# Fitting a small helical binder to a MarR family protein

The surface this binder covered on its target, a MarR family protein, was made mostly of helices, with a stretch of loop alongside. It mixed oily side chains, including phenylalanine, isoleucine and leucine, with polar and charged ones. The binder was an 82-residue miniprotein that met this surface with its first, second and fourth helices.

Target sequence: MASSVPVNGDSAEQSAFVERLGGAMAASGAPPMAARVMARMLISESGAMTSAELADALEVSQPSISGAIRFLAQIGFVSRERVPRTRKERYRISDNVWETVLTLRNDSLDTWKAALQSGIGLYGEDSETGRRLTEAVEFFEFVQEDMRGLIRRWHERRG

Starting binder sequence: SDEDEEKEEKLETFLQAARMIKNGNAGYLADAATKAAVDLVDEDDAEAVMQEVIEESGDGEGDEEFREIMREEYRFQKSKLQ

Backbone model:
């Protein structure tokens, strides 16, 4: 009987995890390859991987990995580190990545507030529609401030 | 040069943000990517990227709406650099 043992470095369970978490991130709007790279790095043994290791694990080209990594680094999810005594670059999930995720989501409410405020200008503050939009802005401001406090408390617990 | 390399990376990040917005994924990651890129993306760069994304789509559907959304996002994030 032919062997069913995988010949690459990832188990079937590792691949399933990557597709499940990567799919959830992509469904939230992340570029699909960036989502897969992030998911794979989260289960790496050391928390860091090279481009070649990621390409092998995900069975894609290194250029595809490089683009995804640059995206993740630009938004602060991943940092670059040097491998001692080599020119190889290794990439690591940022230590505070989950605080970063929440901070980015919280800051993105500014875009919502700007859009709502333009509607208040259009309909007038004293209209029923304007008051409804004003209430939404006030709610987002409340959420943003409370979230900043929550993020600070989490960071302090991690120490 | 390192400056040229950094600008190219920011343009690529901005292109990715534009692609996300064109595909209906205008969420916090598109905002974050735009914000991370705009310090090195001028208005001419932004228009060229928008045109590139439109040309990638192939059929013209929703292009004007995309331009409006992306321009608003670009200008909003650019204004926050002040």
């Amino acid at each position: 009987m032919a062997s069913s043992v995988p010949v690459n470095g990832d188990s079937a369970e590792q691949s399933a995890f990557v597709e499940r978490l990567g799919g959830a991130m992509a469904a939230s709007g992340a570029p699909p390859m960036a989502a897969r790279v992030m998911a794979r790095m989260l289960i790496s043994e050391s928390g860091a991987m090279t481009s070649a290791e990621l390409a092998d694990a995900l069975e894609v080209s290194q250029p595809s990995i490089s683009g995804a990594i640059r995206f993740l680094a630009q938004i602060g999810f991943v940092s670059r580190e040097r491998v001692p005594r080599t020119r190889k670059e290794r990439y690591r999930i940022s230590d505070n990545v989950w605080e970063t995720v929440l901070t980015l989501r919280n800051d993105s409410l500014d875009t919502w507030k700007a859009a709502l405020q333009s509607g208040i200008g259009l309909y007038g503050e004293d209209s029923e529609t304007g008051r409804r939009l004003t209430e939404a802005v006030e709610f987002f401001e409340f959420v943003q401030e409370d979230m900043r406090g929550l993020i600070r408390r989490w960071h302090e617990r991690r120490g | 040069s390192d400056e040229d390399e950094e600008k190219e990376e920011k343009l690529e990040t901005f292109l990715q943000a534009a692609r996300m917005i064109k595909n209906g994924n205008a969420g916090y990651l598109a905002d974050a990517a735009t914000k991370a890129a705009v310090d090195l993306v001028d208005e001419d760069d932004a228009e060229a990227v928008m045109q590139e994304v439109i040309e990638e789509s192939g059929d013209g559907e929703g292009d004007e709406e995309f331009r409006e959304i992306m321009r608003e996002e670009y200008r909003f994030q650019k204004s926050k650099l002040q």

All structures here were modelled, so every effect on binding is a prediction rather than a measurement. Each round applied one or more edits to the running best, initially the starting binder, and was ranked against it.

## The three contacting helices

Round 1 tried Thr13Leu + Gln16Ile + Met20Tyr + Tyr28Trp. On the binder's first helix, Thr13 had rested against target Gln74, Gln16 against target Phe71, and Met20 against target Pro31 and Phe71. Tyr28, on its second helix, had covered the target's Val101, Leu104 and Arg105. The variant ranked far lower and was dropped. It could not be placed on the target with confidence. Extra bulk may have crowded the interface, but no single edit could be blamed.

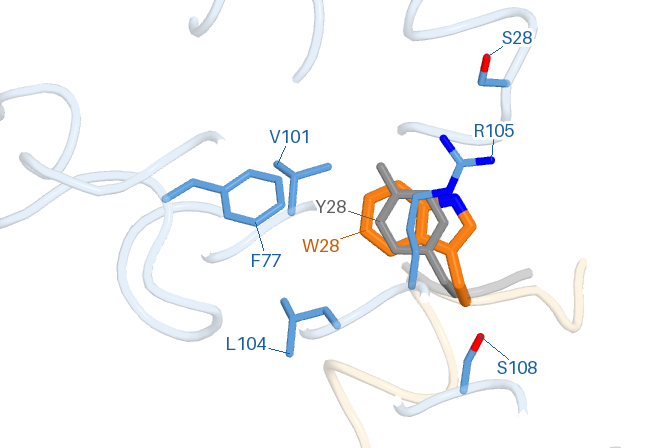
Tyr28Trp, with the old side chain in gray, the new one in orange, and target residues including Val101, Leu104 and Arg105 in blue. The close-ups each come from a single predicted structure, whose polar contacts are dashed; some don't hold up in repeat predictions, and the text doesn't count them.

Round 2 made Gln77Lys on the binder's fourth helix, where the glutamine had only grazed target Thr111. This design ranked higher and became the running best. The lysine formed a hydrogen bond to that threonine, perhaps thanks to its longer reach. In this setting the change apparently outweighed losing the hydrogen bond from binder Asp31 to target Ser108 and the salt bridge from binder Lys80 to target Asp110.

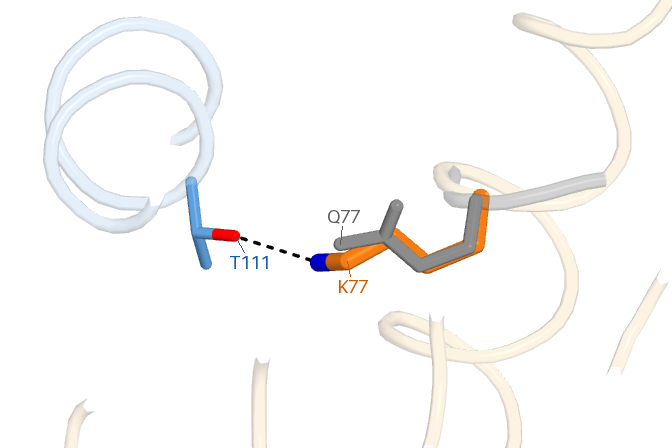
Gln77Lys beside the target's Thr111.

In round 3, Glu9Met + Met20Tyr changed the first helix, where Glu9 had leaned on target Arg70 and Met20 on target Pro31 and Phe71. The pair ranked far lower. The new methionine only brushed target Gln74, while the tyrosine kept its predecessor's partners. Binder Leu29 gained contact with those same partners, but binder Lys10 and Ala36 left target Gln74, and binder Asn25 left target Gly29. Removing an acid beside an arginine, adding a rigid ring, or both may have shifted the binder.

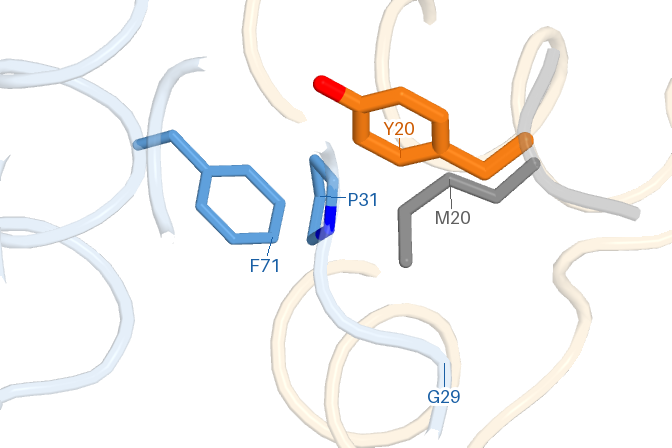
Met20Tyr with the target's Gly29, Pro31 and Phe71.

Round 4 tested Gln16Met, at a first-helix position that by now touched target Pro31 and Phe71. The ranking hardly moved, and the edit was not kept. Methionine met the same residues, so a less polar side chain here seemed to add little by itself.

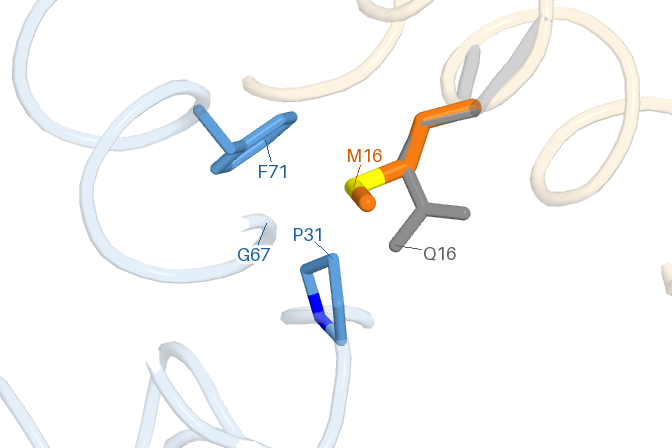
Gln16Met near the target's Pro31, Gly67 and Phe71.

Round 5 combined Thr13Val + Gln16Met + Thr34Ile + Phe76Val. Binder Thr13 had touched target Gln74, and Gln16 target Pro31 and Phe71. On the binder's second helix Thr34 had no steady partner, while on its fourth Phe76 had lain against target Asp110 and Ala114. The combination ranked higher, and all four edits were carried forward.

Binder Val13 added contact with target Phe71, and Met16 with target Gly67. Binder Ile34 stayed clear of the target, Val76 only skimmed target Ala114, and Lys80 regained its salt bridge to target Asp110. Valine has a methyl where threonine has a hydroxyl, which plausibly suited the neighboring aromatic ring, though the credit belonged to the set as a whole.

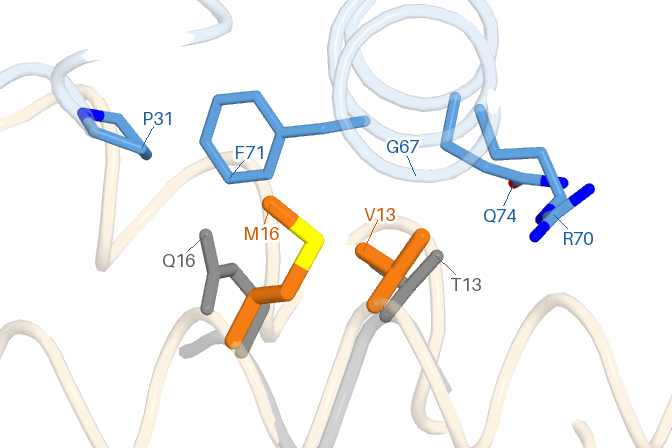
Gln16Met and Thr13Val with the target's Pro31, Gly67, Arg70, Phe71 and Gln74.

## The target's loop and the arginines

Round 6 introduced Glu9Asp + Asn25Tyr + Leu29Thr + Asp31Glu. Binder Glu9 had lain along target Arg70 and now also had a salt bridge to target Arg80. Asn25, in a binder loop, had touched target Gly29. On the binder's second helix, Leu29 had met target Ala30 and Phe77, and Asp31 target Ser108. The result ranked far lower, with no reliable placement on the target. A shorter acid might have fallen short of the arginine, and threonine offered less oily surface than leucine, but these effects could not be separated from the other edits.

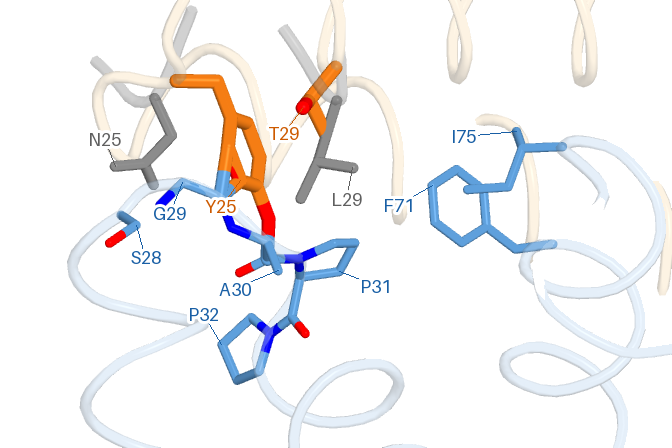
Asn25Tyr and Leu29Thr with target residues including Gly29, Ala30, Pro31 and Phe71.

Round 7 applied Glu9Phe + Glu12Leu + Met20Glu + Leu29Ala. The binder's Glu9 and Glu12 had formed salt bridges with target Arg80 and Arg70, respectively. Its Met20 had covered target Pro31 and Phe71, and its Leu29 target Ala30 and Phe77. This variant also ranked far below the running best, and its position on the target was uncertain. A likely cause was mismatched chemistry: oily groups replaced the acids facing arginines, while nonpolar patches were offered a charge and a much smaller side chain.

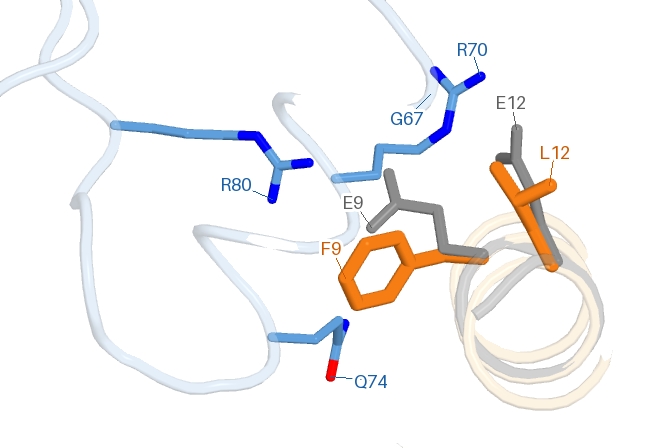
Glu9Phe and Glu12Leu, with the variant laid onto the earlier design's pose, near target Gly67, Arg70, Gln74 and Arg80.

## The binder's third and fourth helices

Round 8 made Ser57Asn on the third helix, where the serine had no lasting contact with the target. The design ranked about the same and was set aside. Asparagine found no partner either, which probably explained the indifference.

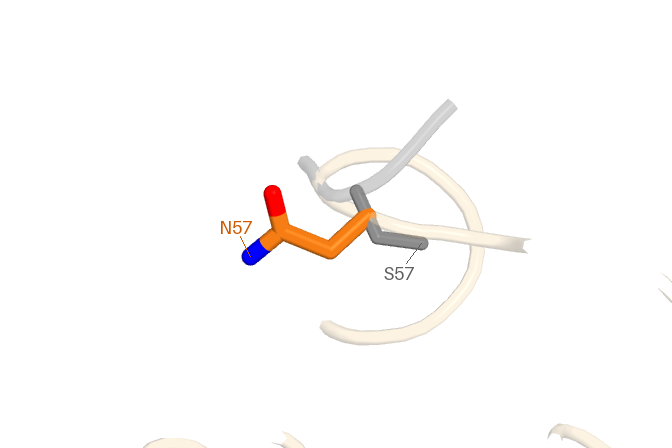
Ser57Asn, with no target residue close enough to be drawn.

Round 9 paired Gln51Glu + Glu72Asp, on the third and fourth helices. Neither original residue had steadily touched the target. Again the ranking stayed level, and the running best stood. Binder Glu51 remained out of contact and Asp72 merely grazed target Thr111, apparently too lightly to matter.

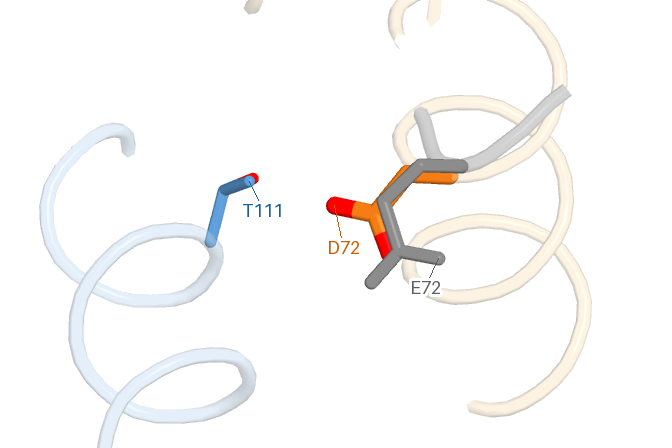
Glu72Asp beside the target's Thr111.

## Around the target's Gln74, Arg80 and Asp107

Round 10 tried Val13Leu, where the binder's valine had sat against target Phe71 and Gln74. It ranked lower. Leucine kept those neighbors, but binder Glu9 lost its salt bridge to target Arg80, Met16 left target Gly67, and Ala32 left target Ile75. The larger side chain may have wedged the surfaces apart.

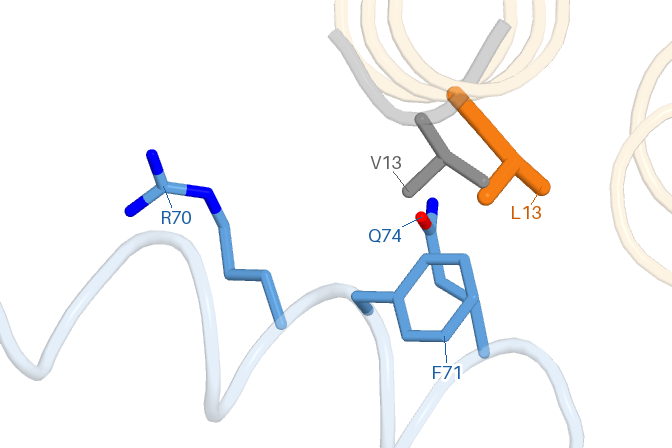
Val13Leu with the target's Arg70, Phe71 and Gln74.

Round 11 tested Glu9Met alone, replacing the acid that lay along target Arg70 and paired with target Arg80. The design fell in the ranking. Methionine still touched target Arg70 but could not form the salt bridge, and binder Met16 slipped off target Gly67. This suggested that the charge mattered here, beyond simply having a long side chain.

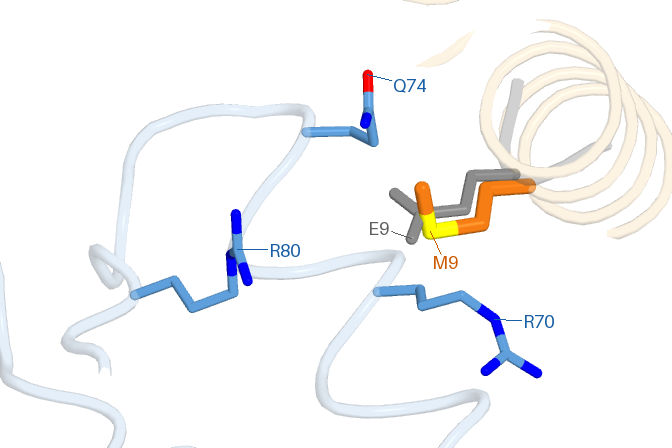
Glu9Met near the target's Arg70, Gln74 and Arg80.

In round 12, Lys35Glu changed a second-helix lysine that had formed a salt bridge with target Asp107. This ranked lower too. The glutamate put a negative charge near that aspartate, and binder Lys77 lost its hydrogen bond to target Thr111. Turning attraction into repulsion was the likely cost.

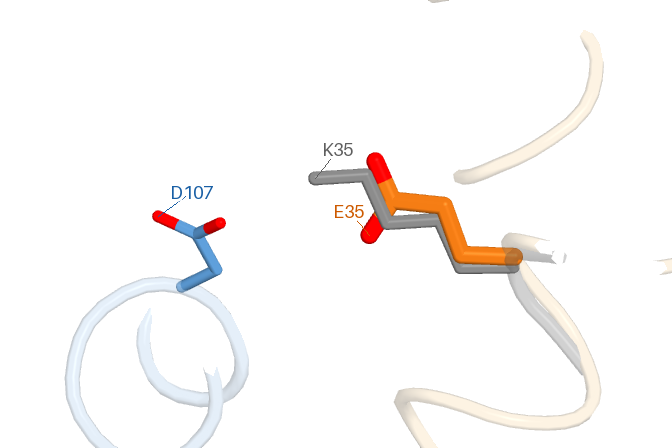
Lys35Glu beside the target's Asp107.

Round 13 made Ala36Asn, one position along, where the alanine had rested on target Gln74. The variant ranked below the running best. Asparagine touched the same residue, so the contacts did not explain the drop. A larger polar group may have been harder to accommodate, and asparagine also favors helices less than alanine does.

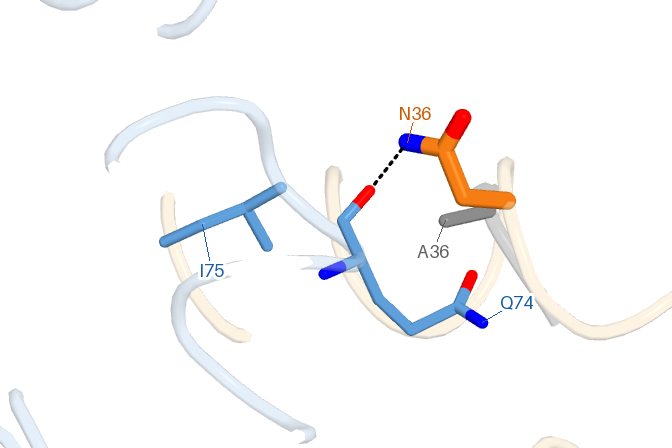
Ala36Asn with the target's Gln74 and Ile75.

Round 14 brought Ala37Thr + Glu52Gln, on the second and third helices, where neither residue had a steady target contact. The pair ranked higher and became the running best. Binder Thr37 lightly touched target Gln74, while Gln52 still had no partner. So faint a contact did not clearly account for the gain, and neither edit was tested alone.

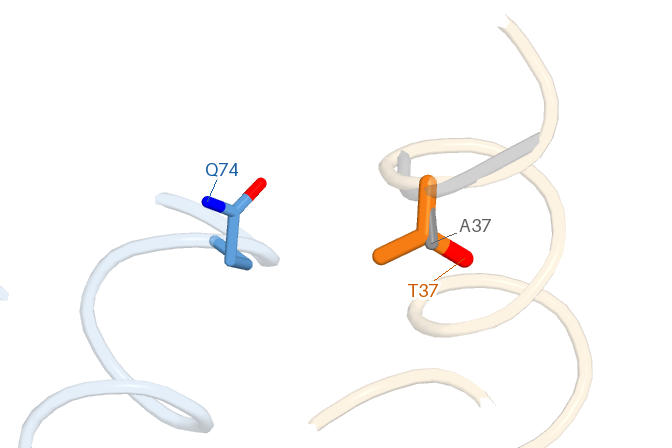
Ala37Thr beside the target's Gln74.

## Around the target's Thr111 and Leu104, and the binder's periphery

Round 15 combined Glu12Ile + Ala32Ile + Glu73Asn + Val76Phe. Binder Glu12 had formed a salt bridge with target Arg70, and Ala32 had nestled against target Ile75 and Leu104. On the binder's fourth helix, Glu73 had hydrogen-bonded to target Thr111 and Val76 had touched target Ala114. The design ranked far lower.

Binder Ile12 touched the arginine without a charge to pair with it, Ile32 kept the alanine's neighbors, and Asn73 lost hold of the threonine. Binder Phe76 spread over target Asp110, Thr111 and Ala114, Asp31 gained a hydrogen bond to target Thr111, and Thr37 settled against target Gln74. However, binder Tyr28 came away from target Val101 and Leu104, and Lys35 lost its bridge to target Asp107. Bulk at binder position 32 may have displaced the second helix, compounding the lost polar contacts.

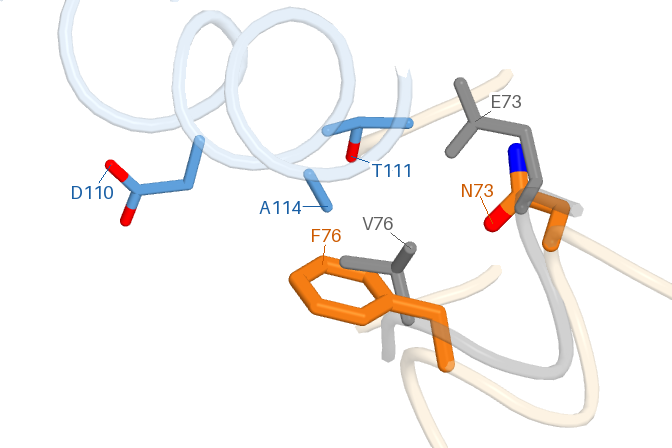
Val76Phe and Glu73Asn with the target's Asp110, Thr111 and Ala114.

Round 16 placed Leu40Lys in a binder loop with no steady target contact. It ranked about level and was not kept. The lysine also stayed clear of the target. Binder Asp31 gained a hydrogen bond to target Thr111 and Thr37 pressed on target Gln74, seemingly to little effect.

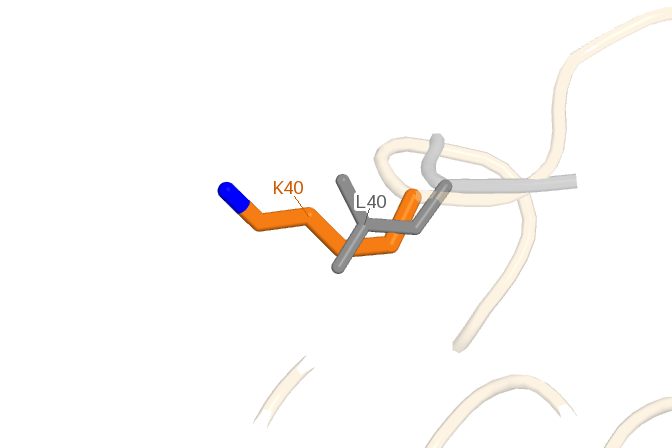
Leu40Lys, with no target residue near enough to be shown.

Round 17 tried Asp45Leu + Lys77Asn. Asp45, on the binder's third helix, had no steady partner, whereas Lys77 had hydrogen-bonded to target Thr111. The ranking was essentially unchanged, so the running best stayed. Neither new residue held on to the target, though binder Val76 gained contact with target Asp110. The lysine's bond seemed dispensable by this stage, perhaps because binder Glu73 also engaged the same threonine.

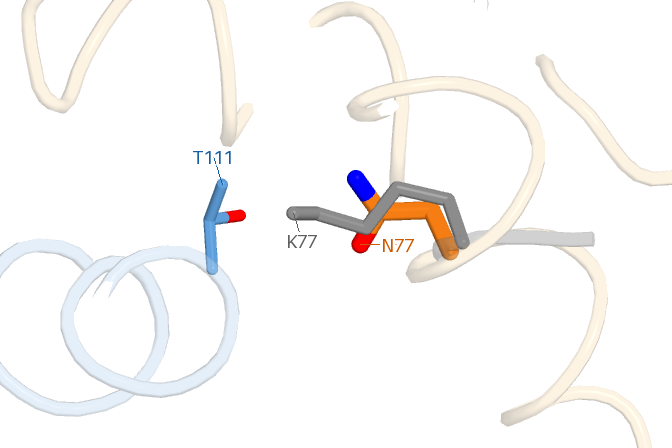
Lys77Asn beside the target's Thr111.

Round 18 made Glu9Ala + Lys10Leu + Tyr28Ile + Leu29Met. Binder Glu9 had engaged target Arg70 and Arg80, and Lys10 target Gln74. Binder Tyr28 had covered target Val101, Leu104 and Arg105, and Leu29 target Ala30 and Phe77. The variant ranked far lower.

Binder Ala9 now met target Ser64, and Leu10 target Arg70. Binder Ile28 touched target Leu104 and Asp107, with a backbone hydrogen bond to the latter, while Met29 reached target Gly29, Ala30, Phe71, Ile75 and Leu104. The binder's Met16, Asn25 and Lys80 lost contact with the target's Gly67, Gly29 and Asp110, respectively. The changed partners suggested that the binder had slid into a less favorable position.

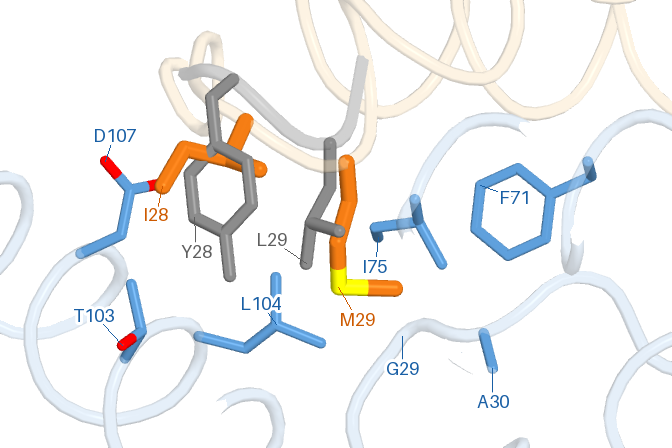
Leu29Met and Tyr28Ile, with the old binder laid onto the new pose, among target residues including Ala30, Phe71, Ile75, Leu104 and Asp107.

## The whole interface

The best design was the one from round 14, which ranked far higher than the start and had a confidently predicted interface. It carried Thr13Val + Gln16Met + Thr34Ile + Ala37Thr + Glu52Gln + Phe76Val + Gln77Lys.

Final binder sequence: SDEDEEKEEKLEVFLMAARMIKNGNAGYLADAAIKATVDLVDEDDAEAVMQQVIEESGDGEGDEEFREIMREEYRVKKSKLQ

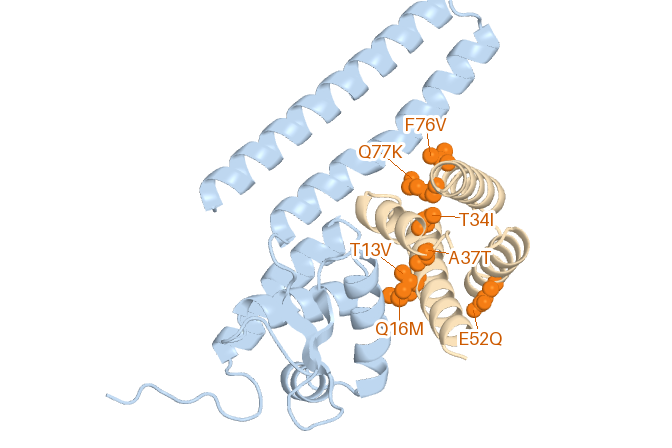
The final complex, with the target in pale blue, the binder in pale orange, and side chains that differ from the start as orange spheres.

The predictions favored a closely fitted, largely nonpolar core. Binder Val13, Met16, Met20 and Ala33 gathered around target Phe71, and Leu29 met target Ala30 and Phe77. Binder Tyr28 and Ala32 covered the patch around target Leu104. Single edits supported valine over leucine at binder position 13 and alanine over asparagine at 36. The case for keeping the binder's Met20, Tyr28, Leu29 and Ala32 came only from grouped edits.

Around that core, the predictions favored complementary charges: glutamates at binder positions 9 and 12 facing target Arg80 and Arg70, and lysine at 35 facing target Asp107, with the most direct evidence at 9 and 35. A hydrogen-bonding partner for target Thr111, from binder position 73 or 77, also appeared useful. The changes to avoid were removing or reversing those salt-bridging charges, adding bulk where compact residues already fitted, and putting polar or charged groups against the target's oily patches.